The starting design was a 124-residue nanobody directed against mitochondrial inner membrane protease subunit 2 from Pentapetalae. All structures and binding outcomes described here were computed, and none was measured. Residues are numbered sequentially along each chain rather than by an antibody convention.

Target sequence: MVSLPTWFRYIVHKLEYSATISWKNYQGGQITDRELRDAVWKNLFQGKLTYLHWNKGQEMAPSIGAQGGTLLVRKIPAADPSAVFFQGYTKIELDAYEYACFVGDVVVLKDPEKADNYLVRRLAAIEGYEMLSTDEKDEPFVLEKDECWVLADNESLKPKEANDSRKFGPVSMTDIVGRVIYCLRTAVDHGPVQNSHSSMRKDTPVLQVELDVDEMAKNHKA

Starting design: QVQLVESGGGLVQAGGSLRLSCAASGRTSSIDFMGWFRQAPGKEREFVAAIALSSGRTYYADSVKGRFTISRDNAKNTVYLQMNSLKPEDTAVYYCAASVRGVVSRHPNFYNYWGQGTQVTVSS

Modelled complex:
Amino acid sequence: MVSLPTWFRYIVHKLEYSATISWKNYQGGQITDRELRDAVWKNLFQGKLTYLHWNKGQEMAPSIGAQGGTLLVRKIPAADPSAVFFQGYTKIELDAYEYACFVGDVVVLKDPEKADNYLVRRLAAIEGYEMLSTDEKDEPFVLEKDECWVLADNESLKPKEANDSRKFGPVSMTDIVGRVIYCLRTAVDHGPVQNSHSSMRKDTPVLQVELDVDEMAKNHKA
Amino acid sequence: QVQLVESGGGLVQAGGSLRLSCAASGRTSSIDFMGWFRQAPGKEREFVAAIALSSGRTYYADSVKGRFTISRDNAKNTVYLQMNSLKPEDTAVYYCAASVRGVVSRHPNFYNYWGQGTQVTVSS
């Protein structure tokens, strides 16, 4: 049974997520004040913060098995610079936000080269990082606002084979749709994904409440 | 697999010099960058310098520009950090790091392999 402190932290995460999603719809004029309140209540009690994602390929080995794995993904609402909820926040306030991504997190992102595809990569750099290249033709550059750099974990792949930022360059932070918090490689080989310390602390209550290893094993593809 | 072994640390007076060495062994042909980080007690590991092994291009933290020089000897699979005009705030454990990424940042997560560290103490 999940402890009361853990359950309370989980409910706070659900409330924050529900409010964020509903607020975006309210700002767009899609719903009334009453509909906003009703949507927050519905999402709080009926929705989950996670979903299952099957990832094939060797790009994230060994973190995600060489033949792929079944992943538990925590949803992250896409950042919208025009959203009033985020307006006026400093970088420190945004970094403290419960579902913010941090460098070191394994994320699910929209494939910049294929419209209906998603990639699983490690967030390696964000705004302000100076990127240095071995190629004399490539000038060093600094990642700009809302840009990030993602990398495959598999060191055995050449940069062109890895299908990460070394091939397609920086990607938008708004293309990140989730953080991977648990991986099942086989029915007996599964565990939490190593993310940033900040993210792992924030995800602990969500993982403790929503993890169902038997369900992940049932949905596992080879 | 790459192994990194640092040497050259020690105690030196402020204004003095030290030269750190880092010898790489194992599958060294895949290494694109080597560099140095340092960690003072109670602080996070901080970037000091890096060198691209193919081009020789060097990069330095602002706090050490003009005082520290990174260099390489590809025949020996070794990089060096010449530290001049040392200050007490340079006191830290210095770690050698290596990357196979092709592109790196000043952040430690871009470096795949690490040495065990060598202590540098600068007395006033």

The nanobody sat across a group of target strands and their adjoining loops. Its CDR3 laid Val103 against the target's Met131 and Trp149, paired the backbone of Val104 with Leu132, and formed a salt bridge from Arg106 to Glu130. Phe110 of the same loop covered a hydrophobic patch made by the target's Ala124, Ala125, Met131, Trp149 and Leu151. Alongside, CDR1 and CDR2 met the target loop running from Leu132 to Pro140. Each mutant was made from, and compared with, the best design up to that point, termed the baseline.

## Mutant 1: H107I, F110V, N112H

With H107I, F110V and N112H, affinity for the target was predicted to decrease. The mutant could not be placed reliably, so its new contacts were unknown. In the baseline, the binder's His107 rested against target Tyr129, Asn112 hydrogen-bonded to Glu155, and Phe110 spanned the hydrophobic patch. Valine probably covered too little of that patch, but any of the three substitutions could have contributed. None was kept.

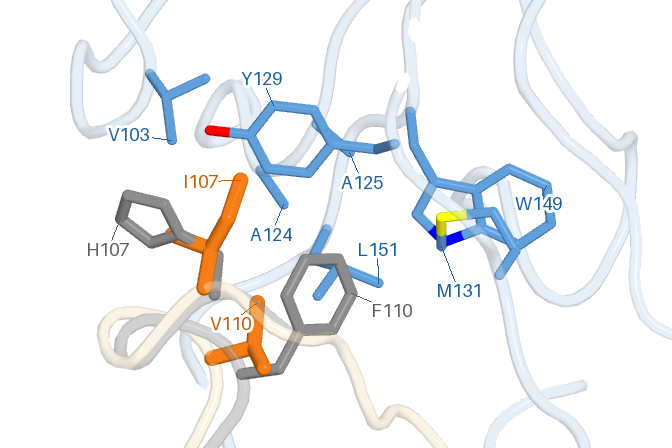
F110V and H107I, laid onto the baseline pose near target Tyr129, Met131, Trp149 and Leu151, with old side chains in gray, new ones in orange and target residues in blue. Only one of the repeated predictions is pictured each time, with dashes for its possible hydrogen bonds; the description keeps to bonds found in a majority of the models.

## Mutant 2: A52Q, Y59W, G102N

When the A52Q, Y59W, G102N mutant was assessed, its computed binding was weaker than that of the baseline. Again no dependable pose emerged. Each substitution enlarged a binder residue facing the same target loop: Ala52 had lain against Thr134, Tyr59 had contacted Leu132 and the Ser133 backbone, and Gly102 of CDR3 had grazed Ser133 and Thr134. Crowding was plausible, though its source could not be identified.

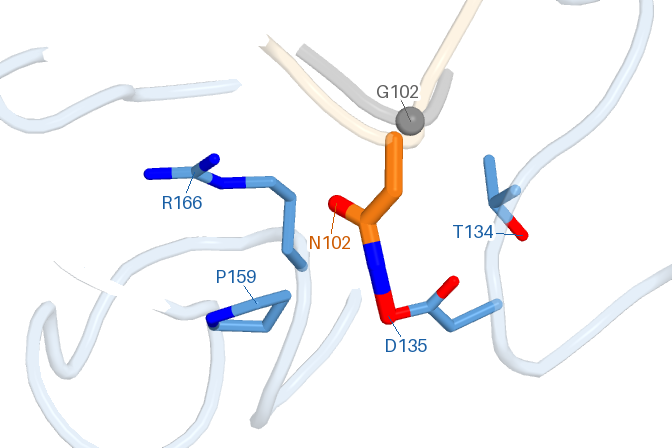
G102N with target Thr134, Asp135, Pro159 and Arg166.

## Mutant 3: G102F

Compared with the baseline, the binder carrying G102F showed a predicted loss of affinity. This substitution alone left the binding mode uncertain. Although Gly102 had only skimmed the target's Ser133 and Thr134, a residue with little contact need not have space around it. The ring may have been too large, or CDR3 may have required a backbone conformation that favors glycine.

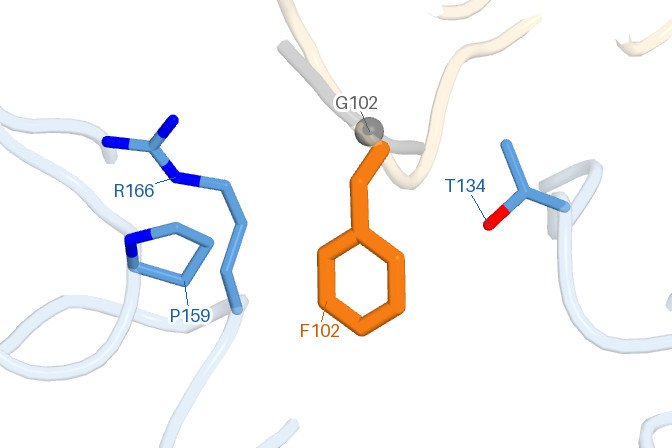
G102F with target Thr134, Pro159 and Arg166.

## Mutant 4: H107Q

H107Q on the binder raised predicted binding above the baseline. Like the histidine, Gln107 of CDR3 lay against target Tyr129. Elsewhere, the binder's Val103 exchanged contact with Met131 for contact with Arg166, and Phe33 lost touch with Leu132. A flexible amide may have settled against the tyrosine more comfortably than an imidazole, but the contacts offered no clear explanation. H107Q was carried forward.

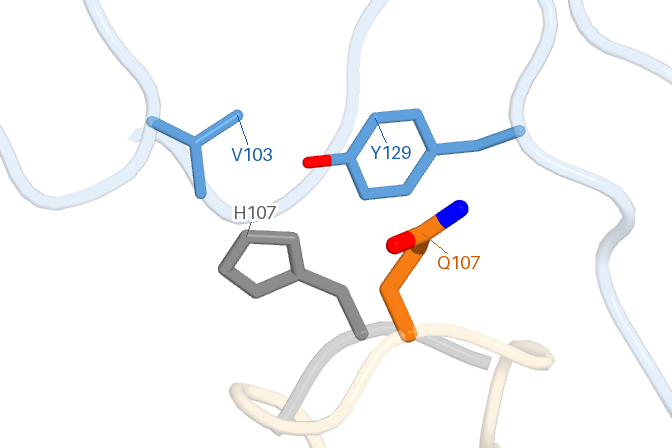
H107Q with the target's Tyr129 and Val103.

## Mutant 5: Y111N

On introduction of Y111N, affinity was expected to fall. Neither side chain at this CDR3 position made steady contact with the target. Nearby, however, the binder's Asn109 lost its hydrogen bond to the backbone of target Ala124, and Val103 left Arg166, while Arg57 and Tyr113 gained contacts. The effect was presumably indirect, perhaps through the shape of the loop. Tyr111 remained in the baseline.

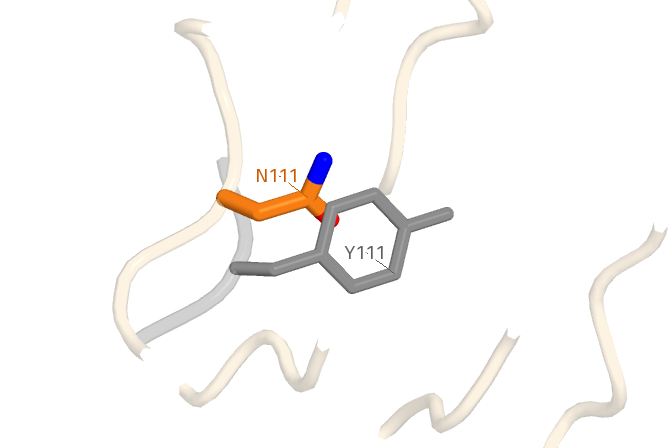
Y111N, with no target residue close enough to be drawn.

## Mutant 6: F33Y

The F33Y mutant was modelled as binding less strongly than the baseline. Phe33 of CDR1 had rested against the target's Ser133 and Thr134, whereas Tyr33 hydrogen-bonded to Ser133. Despite other new contacts, CDR2 loosened: the binder's Ala52 and Ser55 lost their hold on Thr134, and Ser55 also left Glu136. The added hydroxyl seemed to gain its bond at the expense of its neighbors' fit, and it was not retained.

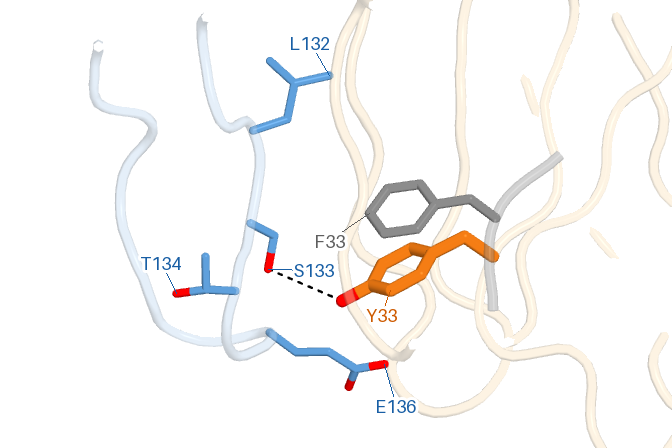
F33Y with target Leu132, Ser133, Thr134 and Glu136.

## Mutant 7: R101K, V103I, F110P

Relative to the baseline, the binder carrying R101K, V103I and F110P lost predicted affinity. Within CDR3, Lys101 preserved the arginine's contacts with target Leu151, Ala152 and Arg166, and Ile103 reached Met131, Phe141 and Trp149 instead of Arg166. Pro110, however, only brushed Ala124, leaving most of the phenylalanine's patch uncovered, and the binder's Ser105 and Asn109 lost hydrogen bonds to the target backbone. Proline was the likeliest cause, though it was not tested alone. The set was discarded.

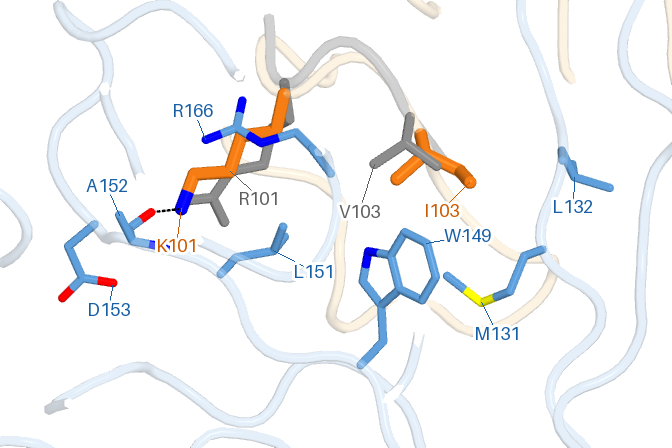
R101K and V103I with target Met131, Trp149, Leu151, Ala152 and Arg166.

## Mutant 8: F33M, V103N, Y113H

F33M, V103N and Y113H together lowered computed binding from the baseline. The binder's Met33 scarcely reached target Ser133 and Thr134, against which the phenylalanine had lain. Asn103 touched Trp149 rather than Arg166, and His113 kept the tyrosine's hydrogen bond to Glu155. Losing the CDR1 ring or placing a polar amide beside a hydrophobic surface could each have been costly. The baseline was unchanged.

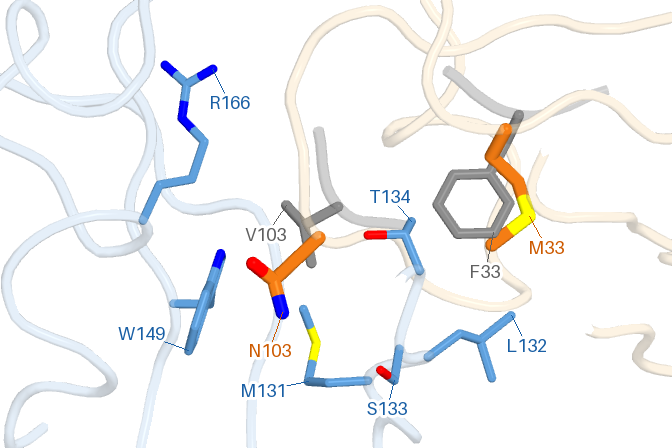
V103N and F33M with target Met131, Ser133, Thr134, Trp149 and Arg166.

## Mutant 9: V103I

With V103I alone, affinity for the target was predicted to increase. The binder's valine had contacted Arg166; isoleucine kept that contact and extended to Met131 and Trp149. Binder Phe33 also regained target Leu132, and Asn112 settled against Glu155. The extra carbon probably filled the hydrophobic site more completely, suggesting that the loss in mutant 7 arose from its other substitutions. V103I joined H107Q in the baseline.

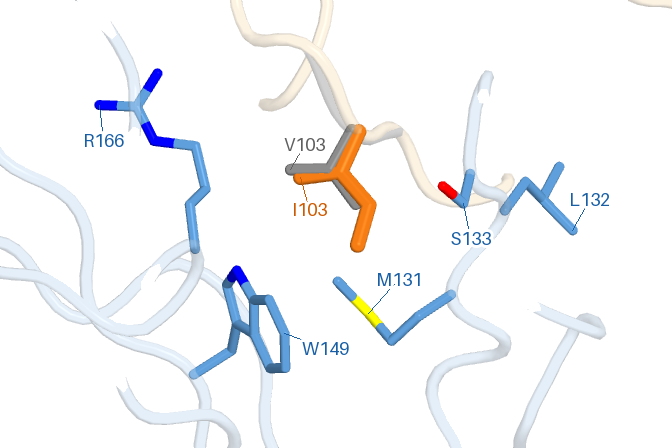
V103I with target Met131, Trp149 and Arg166.

## Mutant 10: G102S

Assessment of the G102S mutant gave weaker predicted binding than the baseline. Where glycine had made only glancing contact, Ser102 formed a backbone hydrogen bond with target Thr134. However, the binder's Arg101 lost its backbone bond to target Arg166 and lay close to that residue's like charge, while Asn112 and Tyr113 lost interactions with Glu155. Even a small side chain appeared to displace CDR3, consistent with the earlier results at this position. Glycine was retained.

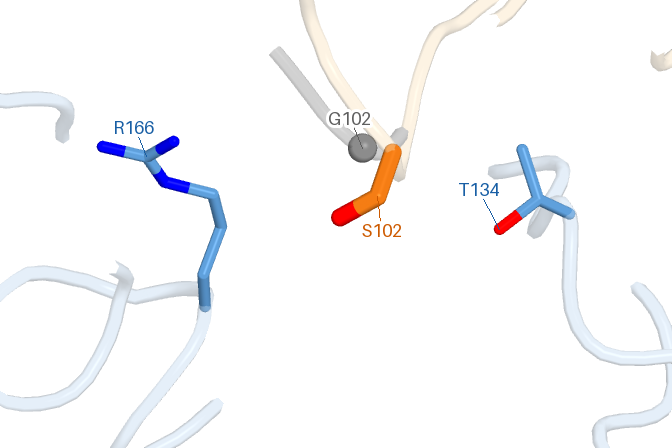
G102S with target Thr134 and Arg166.

## Mutant 11: F33V, G102K, Q107T

Against the baseline, the binder carrying F33V, G102K and Q107T showed a large loss of predicted affinity. No trustworthy pose was obtained. The substitutions removed the binder ring that lay along target Leu132 to Thr134, replaced the sensitive glycine with a long cation, and shortened the side chain facing Tyr129. Their separate costs could not be resolved, and none was adopted.

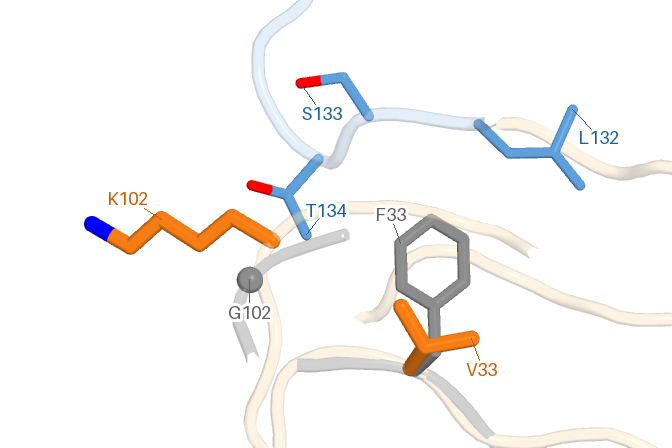
G102K and F33V, laid onto the baseline pose beside target Leu132, Ser133 and Thr134.

## Mutant 12: R101K, V104M, Y111N

R101K, V104M and Y111N on the binder moved predicted binding up from the baseline. Lys101 kept the arginine's contact with target Leu151 and its backbone bond to Arg166. Met104 preserved the backbone pairing with Leu132 but lacked the valine's close packing there, and Asn111, like the tyrosine, made no lasting contact.

The gains lay elsewhere: the binder's framework Phe47 reached Leu132, Arg57 bonded to the Asp135 backbone, and Ile103 met Phe141. Binder contacts from Asp32 to Thr134, Ile103 to Arg166 and Asn109 to Ala124 were lost. No single substitution could be credited, particularly as Y111N alone had been unfavorable in an earlier background. All three were carried forward.

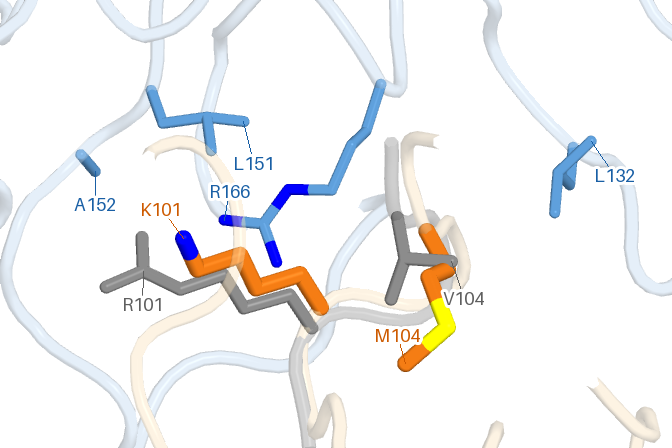
R101K and V104M with target Leu132, Leu151, Ala152 and Arg166.

## Mutant 13: S105I

Following S105I, affinity was expected to decline. Ser105 of CDR3 had hydrogen-bonded to the backbone of target Glu130 and touched Met131. Isoleucine gave up that bond while spreading across Ala124, Ala125, Tyr129 and Met131. The binder's Ser55 and Arg57 also lost bonds to the target backbone, and Ile103 left Phe141. The added hydrophobic contact apparently did not repay these losses, so serine stayed.

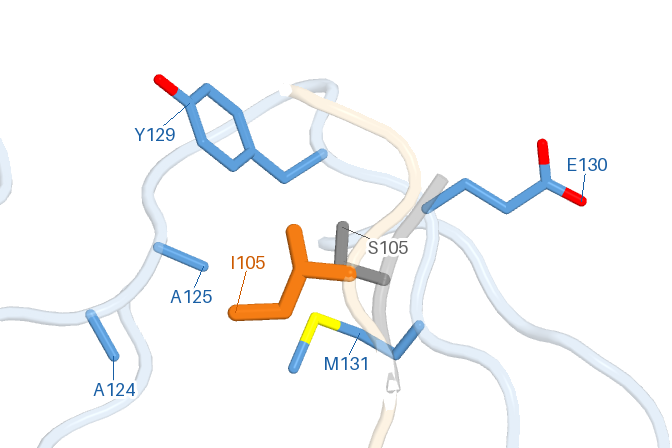
S105I with target Ala124, Ala125, Tyr129, Glu130 and Met131.

## Mutant 14: R106W

The R106W mutant was computed to bind less strongly than the baseline. Trp106 of CDR3 retained the backbone pairing with target Glu130, lay against Glu130 and Leu132, and formed a further hydrogen bond to the glutamate. A neutral indole could not, however, supply the arginine's salt bridge. The binder's Asp32 and Gly102 engaged Thr134, but Ala52 and Ser55 left it and Phe47 left Leu132. The charge pair probably mattered, and arginine was kept.

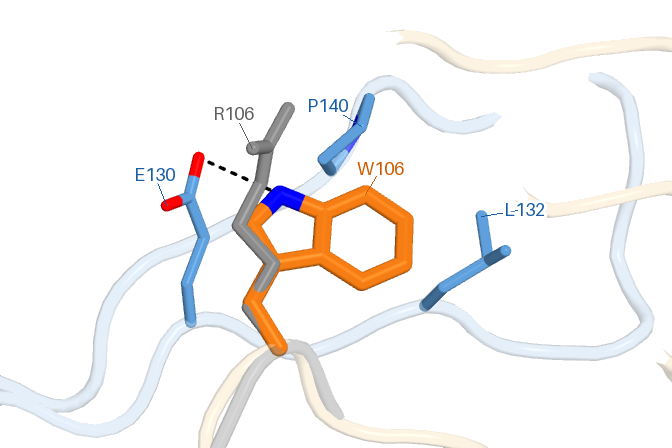
R106W with target Glu130, Leu132 and Pro140.

## Mutant 15: F33Y, F110M, Y113H

In comparison with the baseline, the binder carrying F33Y, F110M and Y113H showed a steep drop in predicted affinity. Met110 abandoned the hydrophobic patch and touched the target's Gly104 instead. Tyr33 traded the phenylalanine's packing for hydrogen bonds to the Ser133 and Thr134 backbone and, as in mutant 6, binder Ala52 and Ser55 lost Thr134. His113 maintained the contacts with Glu155. The vacated patch probably compounded the cost of F33Y, although the contributions were not separated. The baseline stood.

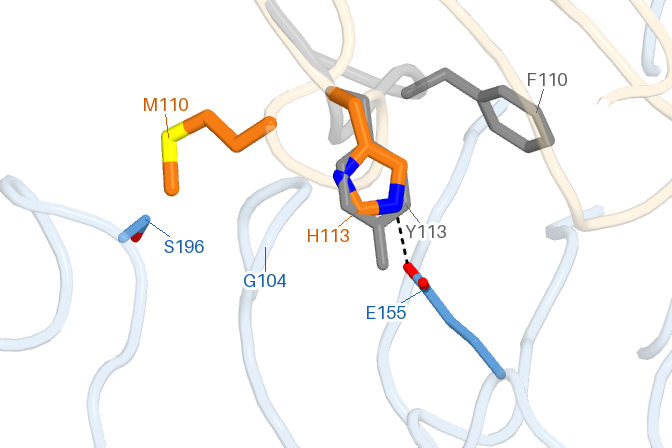
F110M and Y113H, with the old binder laid onto the new pose, beside target Gly104, Glu155 and Ser196.

## The resulting design and the target's preferences

The best design overall was mutant 12, which carried R101K, V103I, V104M, H107Q and Y111N, all in CDR3. Its interface was modelled with confidence, and its predicted binding was far better than that of the starting design.

Final design: QVQLVESGGGLVQAGGSLRLSCAASGRTSSIDFMGWFRQAPGKEREFVAAIALSSGRTYYADSVKGRFTISRDNAKNTVYLQMNSLKPEDTAVYYCAASVKGIMSRQPNFNNYWGQGTQVTVSS

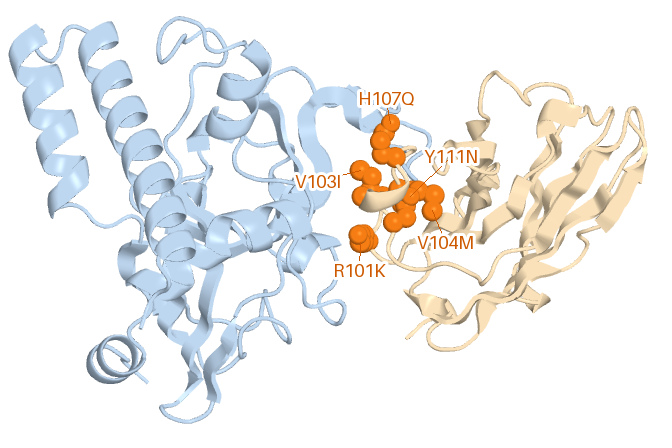
The whole final complex, with the target in pale blue, the binder in pale orange and the side chains that differ from the start as orange spheres.

The predictions favored a binder that covered the target's hydrophobic surface around Met131 and Trp149, using isoleucine at position 103 and phenylalanine at 110. Every mutant lacking Phe110 fared worse, although each also carried other substitutions. Along the target's Tyr129 to Leu132, they favored backbone pairing through binder positions 104 and 106, glutamine at 107, a small hydrogen-bonding side chain at 105, and a positive charge at 106 opposite Glu130. Beside target Ser133 and Thr134, they preferred phenylalanine at binder position 33 and glycine at 102, with the CDR2 contacts left intact. Lys101, Met104 and Asn111 were supported only as a set.

The changes to avoid, on these predictions, were any of the tested side chains at binder position 102, loss of the ring at 110, a hydroxyl on the ring at 33, a bulky hydrophobe at 105 and removal of the charge at 106. A new hydrogen bond or a broader contact was generally not favored when it came at the expense of interactions already in place.